# Designing a minibinder against BLOC-1 subunit 7

A helical surface that mixes leucines and valines with charged and polar side chains poses a double problem: a binder has to cover the hydrophobic groups without leaving the polar ones short of partners. Here that surface belonged to biogenesis of lysosome-related organelles complex 1 subunit 7 from Elapidae, and the binder was a helical protein of 94 residues. Every structure and every change in binding described below was computed, and none was checked by experiment.

Target sequence: MAATAGLSSPAGPVDRDVFAEGLLEFLRPAVGQLDSHVHAVRESQVELREHIDSLAAELCRINEDQKVALDLDPYVKKLLNARRRVVLVNNILQNAQVL

Starting binder: SEERLRELERELRELRRELREKFESEEDKRELDRGFRRAMRHLRIAALLGDEELAAAVVVLFALTWALRLLKRGKISLEEFLRIVKEVHDRFFN

The two are predicted to dock like this:
Amino acid sequence: MAATAGLSSPAGPVDRDVFAEGLLEFLRPAVGQLDSHVHAVRESQVELREHIDSLAAELCRINEDQKVALDLDPYVKKLLNARRRVVLVNNILQNAQVL
Amino acid sequence: SEERLRELERELRELRRELREKFESEEDKRELDRGFRRAMRHLRIAALLGDEELAAAVVVLFALTWALRLLKRGKISLEEFLRIVKEVHDRFFN
Repeated sequence: MAATAGLSSPAGPVDRDVFAEGLLEFLRPAVGQLDSHVHAVRESQVELREHIDSLAAELCRINEDQKVALDLDPYVKKLLNARRRVVLVNNILQNAQVL
Repeated sequence: SEERLRELERELRELRRELREKFESEEDKRELDRGFRRAMRHLRIAALLGDEELAAAVVVLFALTWALRLLKRGKISLEEFLRIVKEVHDRFFN
């Protein structure tokens, strides 16, 4: 299926344009699927970050309001570490989208 | 690994089942089921990223979110909630 730049026919420039358009059309479904996956990852990371922040804040309120002897700080720190990983992944995806 | 991620999927399904039994209204159960589907999507995305710690955090986040909902609705005591928090931490975060 590949027309090469070495074609001596009078259709050379038109052949390259048709080949390029054909290649792009062949790749378009795959590019669209990849783009869909990137958007899904970004949406997931944003939602997780917001959810982690909300839960951590609520756990801190419970720890203070109920005056419970149980130390919730280790659990909050684990959630915030997961939040940092989420932010890192989002930054990597932002860089991958910008070329 | 894929085995760890499959284990986390099984744990998420078990947590949904156990938590679902504690809600009384069908509306609450439907809300839990919607939250479960969102958590499963997040887990599968963490699997796509190869991030097992993020995957574990998703399971923990689901468990604590819905246990907190039970606490706020008076369906479990504060002591029972704190036991769930400790158990989830020990099981998934070490």

All mutations were in the binder. Each trial was built on the parent, the best design up to that point, and compared with it.

## Trial 1: I45→Q and K86→F

I45, in binder helix 2, packed against target A40, V41 and S44, while K86 in helix 4 grazed target Y75. Predicted affinity fell, and the parent was kept. The variant could not be placed reliably on the target, though a polar amide may have suited the small hydrophobic patch poorly.

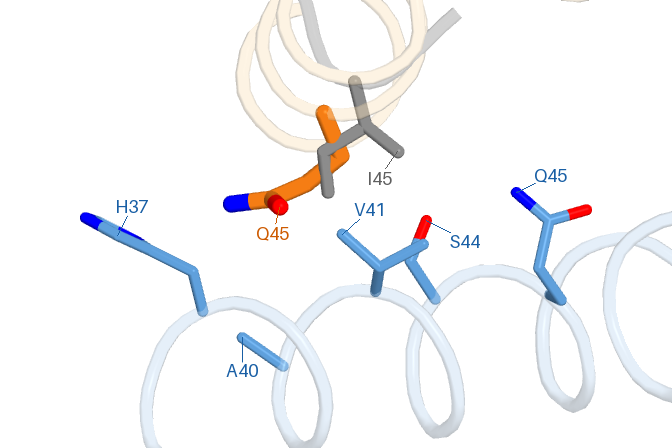
I45→Q beside target A40, V41 and S44, with the old side chain gray, the new one orange and target residues blue. Throughout, dashed lines are the polar contacts of just the one model drawn; the text goes by what most predictions agree on, which may be fewer bonds.

## Trial 2: L64→V and N94→P

L64 in helix 3 lay against target L55, and the terminal N94 had no lasting contact. Predicted affinity rose, making this the new parent. V64 still met L55, and P94 brushed target K78. A more compact side chain or a stiffer tail could have helped, but the two effects could not be separated.

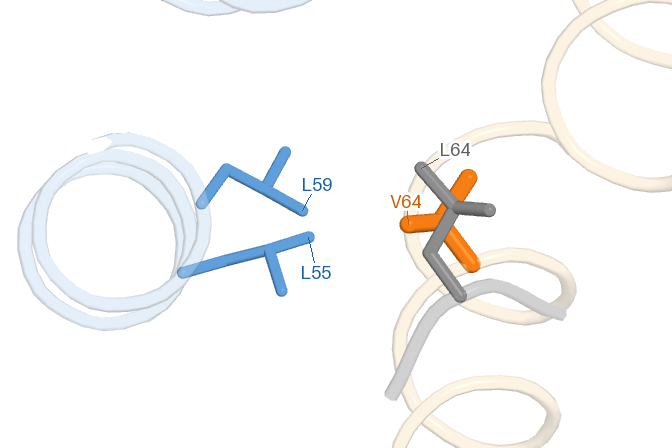
L64→V with target L55 and L59.

## Trial 3: L48→K and K86→L

Binder L48, in helix 2, only skimmed target H37 and V41, as K86 did target Y75. The pair was dropped after a steep fall in predicted affinity. No dependable binding mode emerged, and such faint original contacts did not explain the loss.

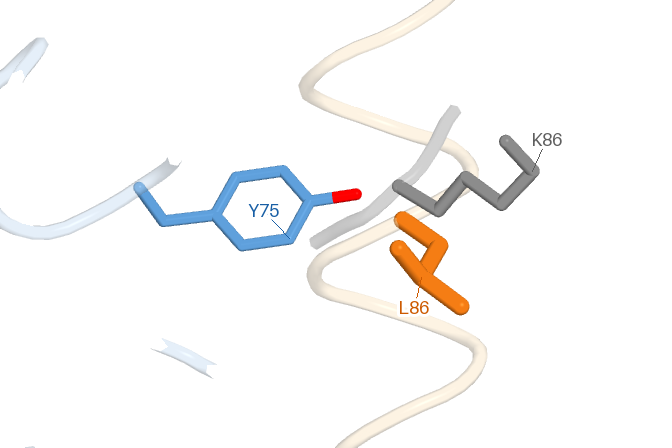
K86→L near target Y75.

## Trial 4: V64→A and T65→S

V64 touched target L55, and its neighbor T65 both packed against and hydrogen-bonded to target H51. Predicted affinity went down, so neither mutation was retained. The placement was uncertain, but trimming adjacent side chains may have left too little hydrophobic surface on helix 3.

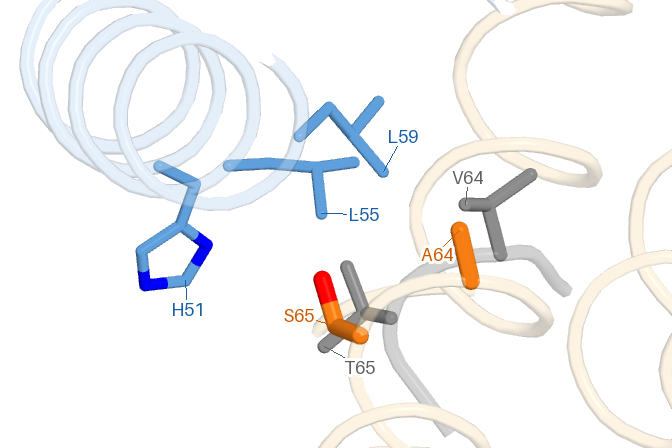
V64→A and T65→S with target H51, L55 and L59.

## Trial 5: F81→Y and K86→F

In helix 4, F81 rested on target L59 and K86 lay at the edge of target Y75. Predicted affinity fell sharply, and the parent stood. Without a trustworthy complex the cause remained open; one possibility was the cost of burying a tyrosine hydroxyl beside leucine.

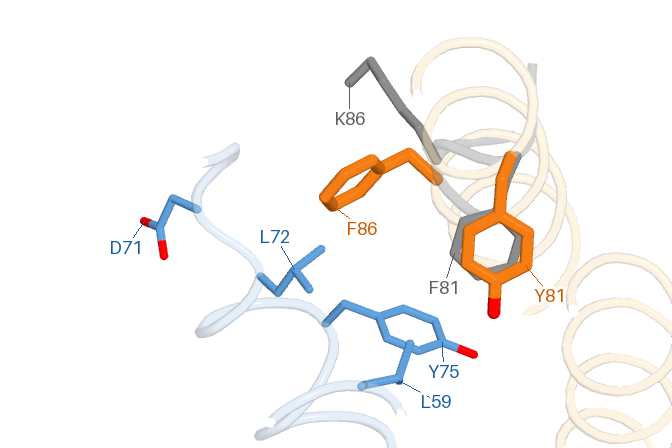
F81→Y and K86→F among target L59, D71, L72 and Y75.

## Trial 6: L48→Y and L68→Y

Binder L48 made glancing contact with target H37 and V41, and L68 in helix 3 leaned on target E58. The variant was set aside because predicted affinity declined. Its position on the target was unresolved, though either ring might have been too bulky for a leucine's space.

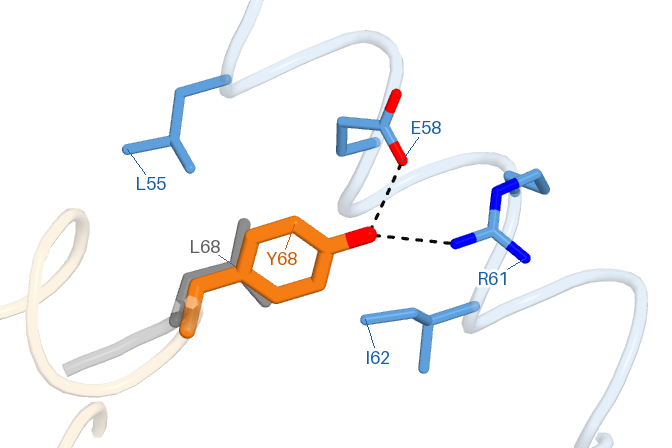
L68→Y near target L55, E58, R61 and I62.

## Trial 7: L61→F and L78→V

L61 in helix 3 nestled among target H51, I52 and L55, while L78 in helix 4 touched target Q66. A large fall in predicted affinity ruled the pair out. No reliable arrangement was found, but a rigid ring could plausibly have crowded the site around position 61.

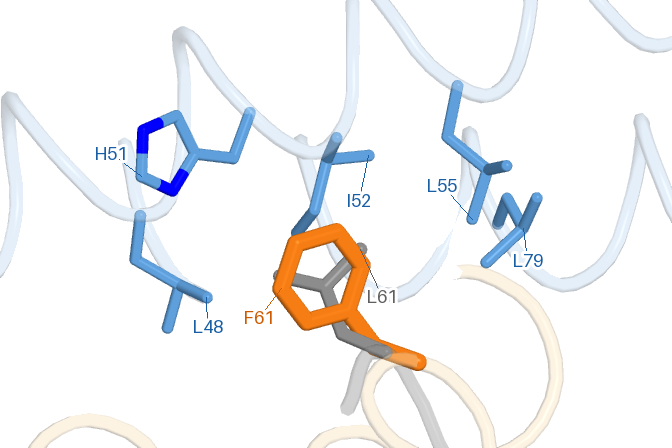
L61→F among target L48, H51, I52, L55 and L79.

## Trial 8: A57→I and L61→F

A57 just reached target A82, one helical turn from L61 and its partners, target H51, I52 and L55. Predicted affinity dropped heavily, leaving the parent in place. The complex was again poorly defined. Both trials with F61 suggested limited room, although neither tested it alone.

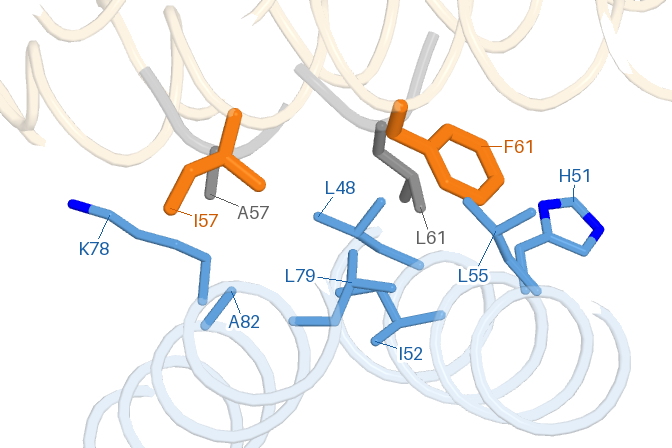
A57→I and L61→F with target H51, I52, L55 and A82.

## Trial 9: H42→N and V64→I

H42 in helix 2 hydrogen-bonded to target S44 and packed against target S44, E47 and L48. V64 contacted target L55. Predicted affinity fell, and both mutations were discarded. I64 still met L55, while N42 kept the hydrogen bond but lost the packing. Asparagine may have been too short to reach target L48.

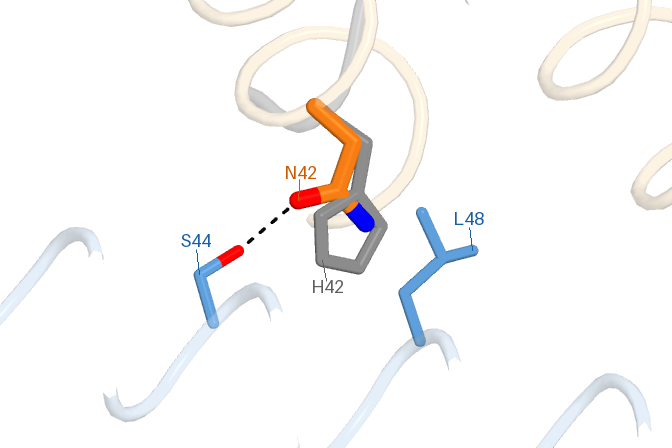
H42→N with target S44 and L48, the old binder overlaid on the new pose.

## Trial 10: H42→F and L82→H

H42 lay along target S44, E47 and L48, with a hydrogen bond to the serine. L82 in helix 4 packed against target L70 and L72. The parent was retained, as predicted affinity fell markedly. No convincing complex formed, but putting a polar imidazole between leucines, or a nonpolar ring beside serine and glutamate, could have been costly.

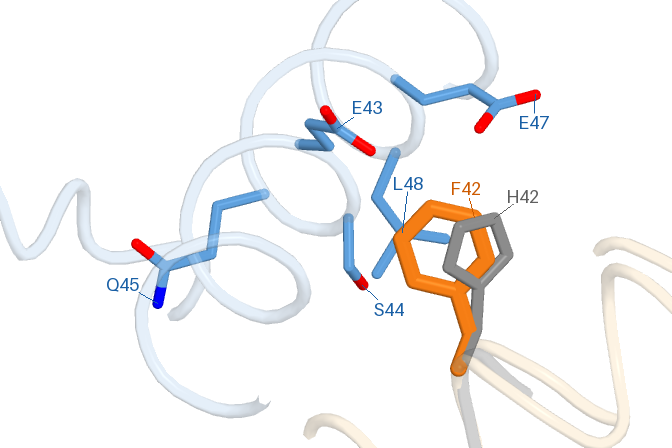
H42→F near target S44, E47 and L48, the variant overlaid on the earlier design's pose.

## Trial 11: L68→Y and P94→N

L68 packed against target E58, and P94 lightly touched target K78. Predicted affinity decreased, so the parent stayed. The new contacts could not be established. Tyrosine at 68 had now appeared in two unsuccessful pairs, but reverting the proline might also have mattered.

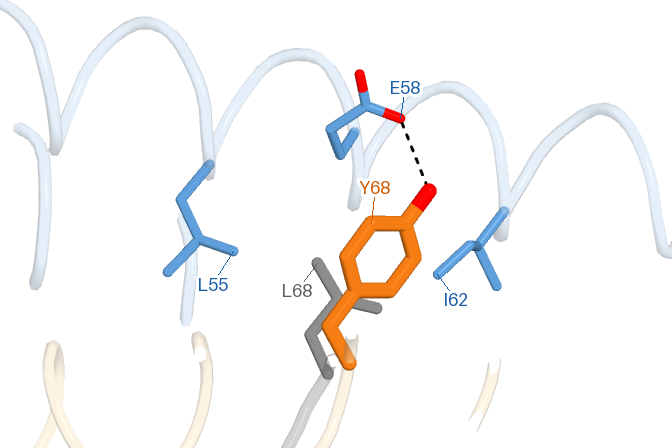
L68→Y beside target L55, E58 and I62.

## Trial 12: L61→S and F93→S

L61 sat against target H51, I52 and L55, and F93 in the binder's tail lay on target K78. Predicted affinity plunged, and the variant was abandoned. It had no well-defined placement; small polar serines probably could not replace the hydrophobic surface removed.

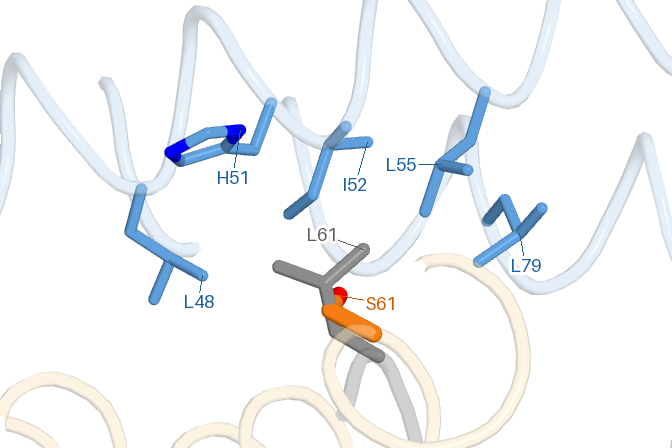
L61→S among target L48, H51, I52, L55 and L79.

## Trial 13: E53→H and A57→R

E53 in helix 3 packed against target R85 and formed a salt bridge with it, while A57 grazed target A82. The fall in predicted affinity was large, and neither mutation was kept. Although the geometry was uncertain, removing an acid and adding a base near R85 likely traded attraction for repulsion.

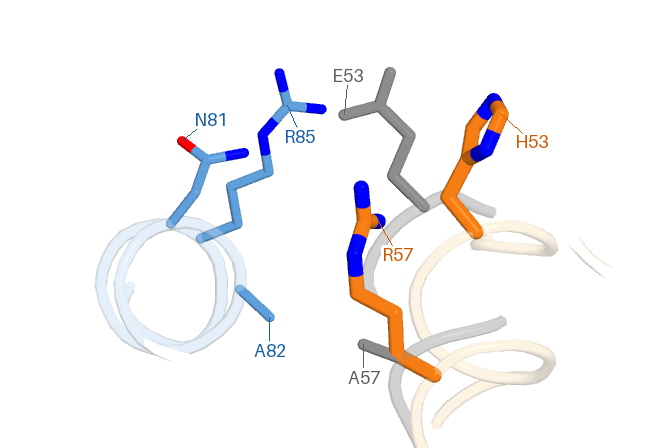
E53→H and A57→R facing target N81, A82 and R85.

## Trial 14: I45→N and F93→G

I45 covered target A40, V41 and S44, and F93 rested against target K78. Predicted affinity fell, leaving the parent unchanged. The complex was unresolved. As in trial 1, an amide at 45 may have cost hydrophobic contact, and glycine could also have loosened the tail.

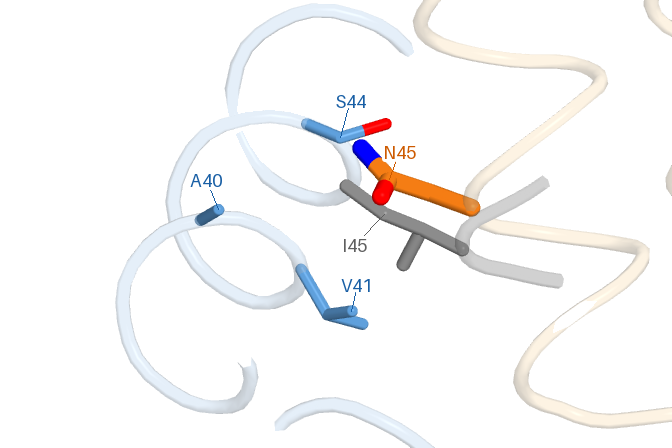
I45→N beside target A40, V41 and S44.

## Trial 15: H89→F and F93→L

H89 in helix 4 packed against target Y75 and K78, and F93 also lay on K78. Predicted affinity rose greatly, and the variant became the parent. F89 kept both partners and reached target L79, L93 formed a backbone hydrogen bond to K78, and binder F81 gained contact with target I62. A fully nonpolar ring probably suited the Y75 and L79 patch better, although the gain belonged to the pair.

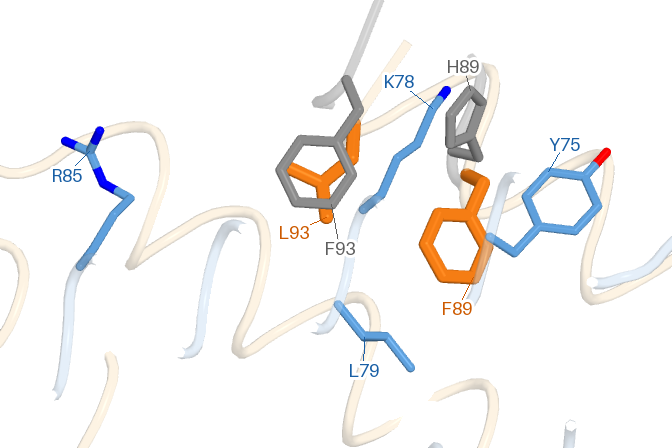
H89→F and F93→L with target Y75, K78, L79 and R85.

## Trial 16: L68→A and F81→Y

L68 lay against target E58, and F81 against target L59 and I62. With predicted affinity down, the pair was rejected. A68 had no stable partner, Y81 only brushed L59 and I62, and the salt bridge from binder K72 to E58 disappeared. Binder K86 gained packing on target L70, which apparently did not make up for the looser fit.

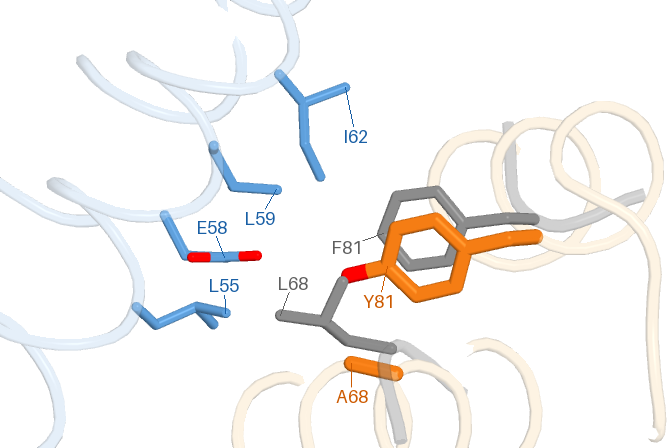
L68→A and F81→Y with target L55, E58, L59 and I62.

## Trial 17: H42→Q and T65→S

H42 hydrogen-bonded to target S44 and E47 and packed against both, as well as target L48. T65 packed against and hydrogen-bonded to target H51. Predicted affinity rose, and both mutations were carried forward. Q42 kept only the packing on target L48, and S65 only the hydrogen bond. Binder I45, L49 and L78 also lost contact with target S44, V41 and Q66, respectively, so the contacts did not explain the gain.

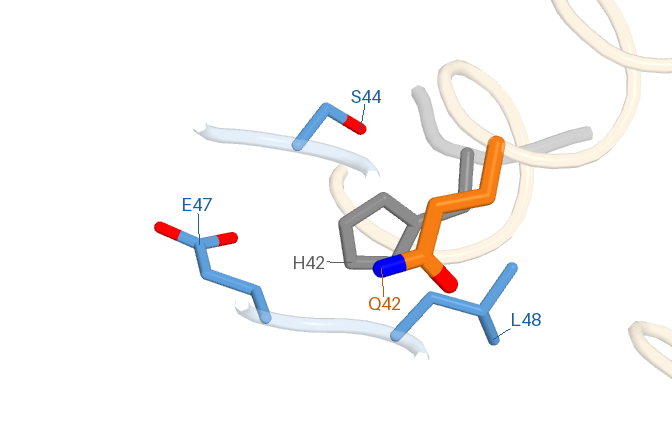
H42→Q beside target S44, E47 and L48.

## The resulting design

The best design came from trial 17 and carried H42→Q, L64→V, T65→S, H89→F, F93→L and N94→P. Its predicted affinity was far above that of the starting binder, and its interface was modelled with confidence.

Final binder: SEERLRELERELRELRRELREKFESEEDKRELDRGFRRAMRQLRIAALLGDEELAAAVVVLFAVSWALRLLKRGKISLEEFLRIVKEVFDRFLP

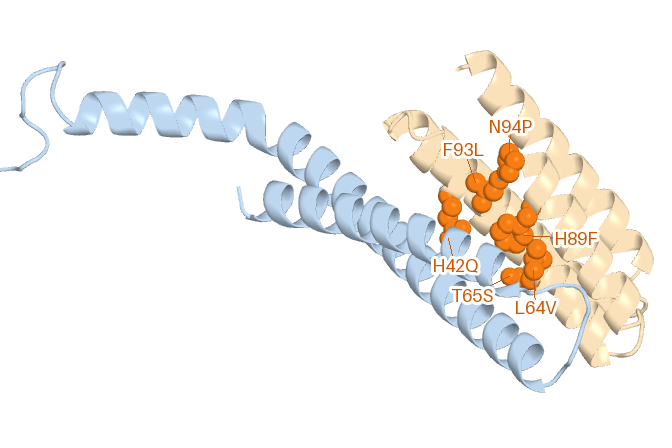
The final complex, with the target pale blue, the binder pale orange and side chains that differ from the start as orange spheres.

## What the target wants from a binder

The predictions favored a closely fitted hydrophobic face, although paired mutations made each single preference an inference. On helix 3, that meant L61 against target H51, I52 and L55, with V64 also on L55 and L68 on target E58. On helix 4, it meant F81 on target L59 and I62, L82 on target V68, L70 and L72, and F89 on target Y75, K78 and L79. On helix 2, I45 covered target V41, and Q42 was long enough to reach target L48.

Polar anchors accompanied this packing. The binder acids D51 and E53 paired with target R85, binder K72 paired with target E58, and the S65 hydroxyl bonded to target H51. In the tail, L93 and P94 made backbone hydrogen bonds to target K78.

The predictions disfavored designs with polar residues at binder positions 45, 61 or 82, a hydroxyl on the ring at 81, or aromatic rings at 61 or 68. They also argued against shrinking 64 or 68 to alanine, and against bringing positive charge toward target R85.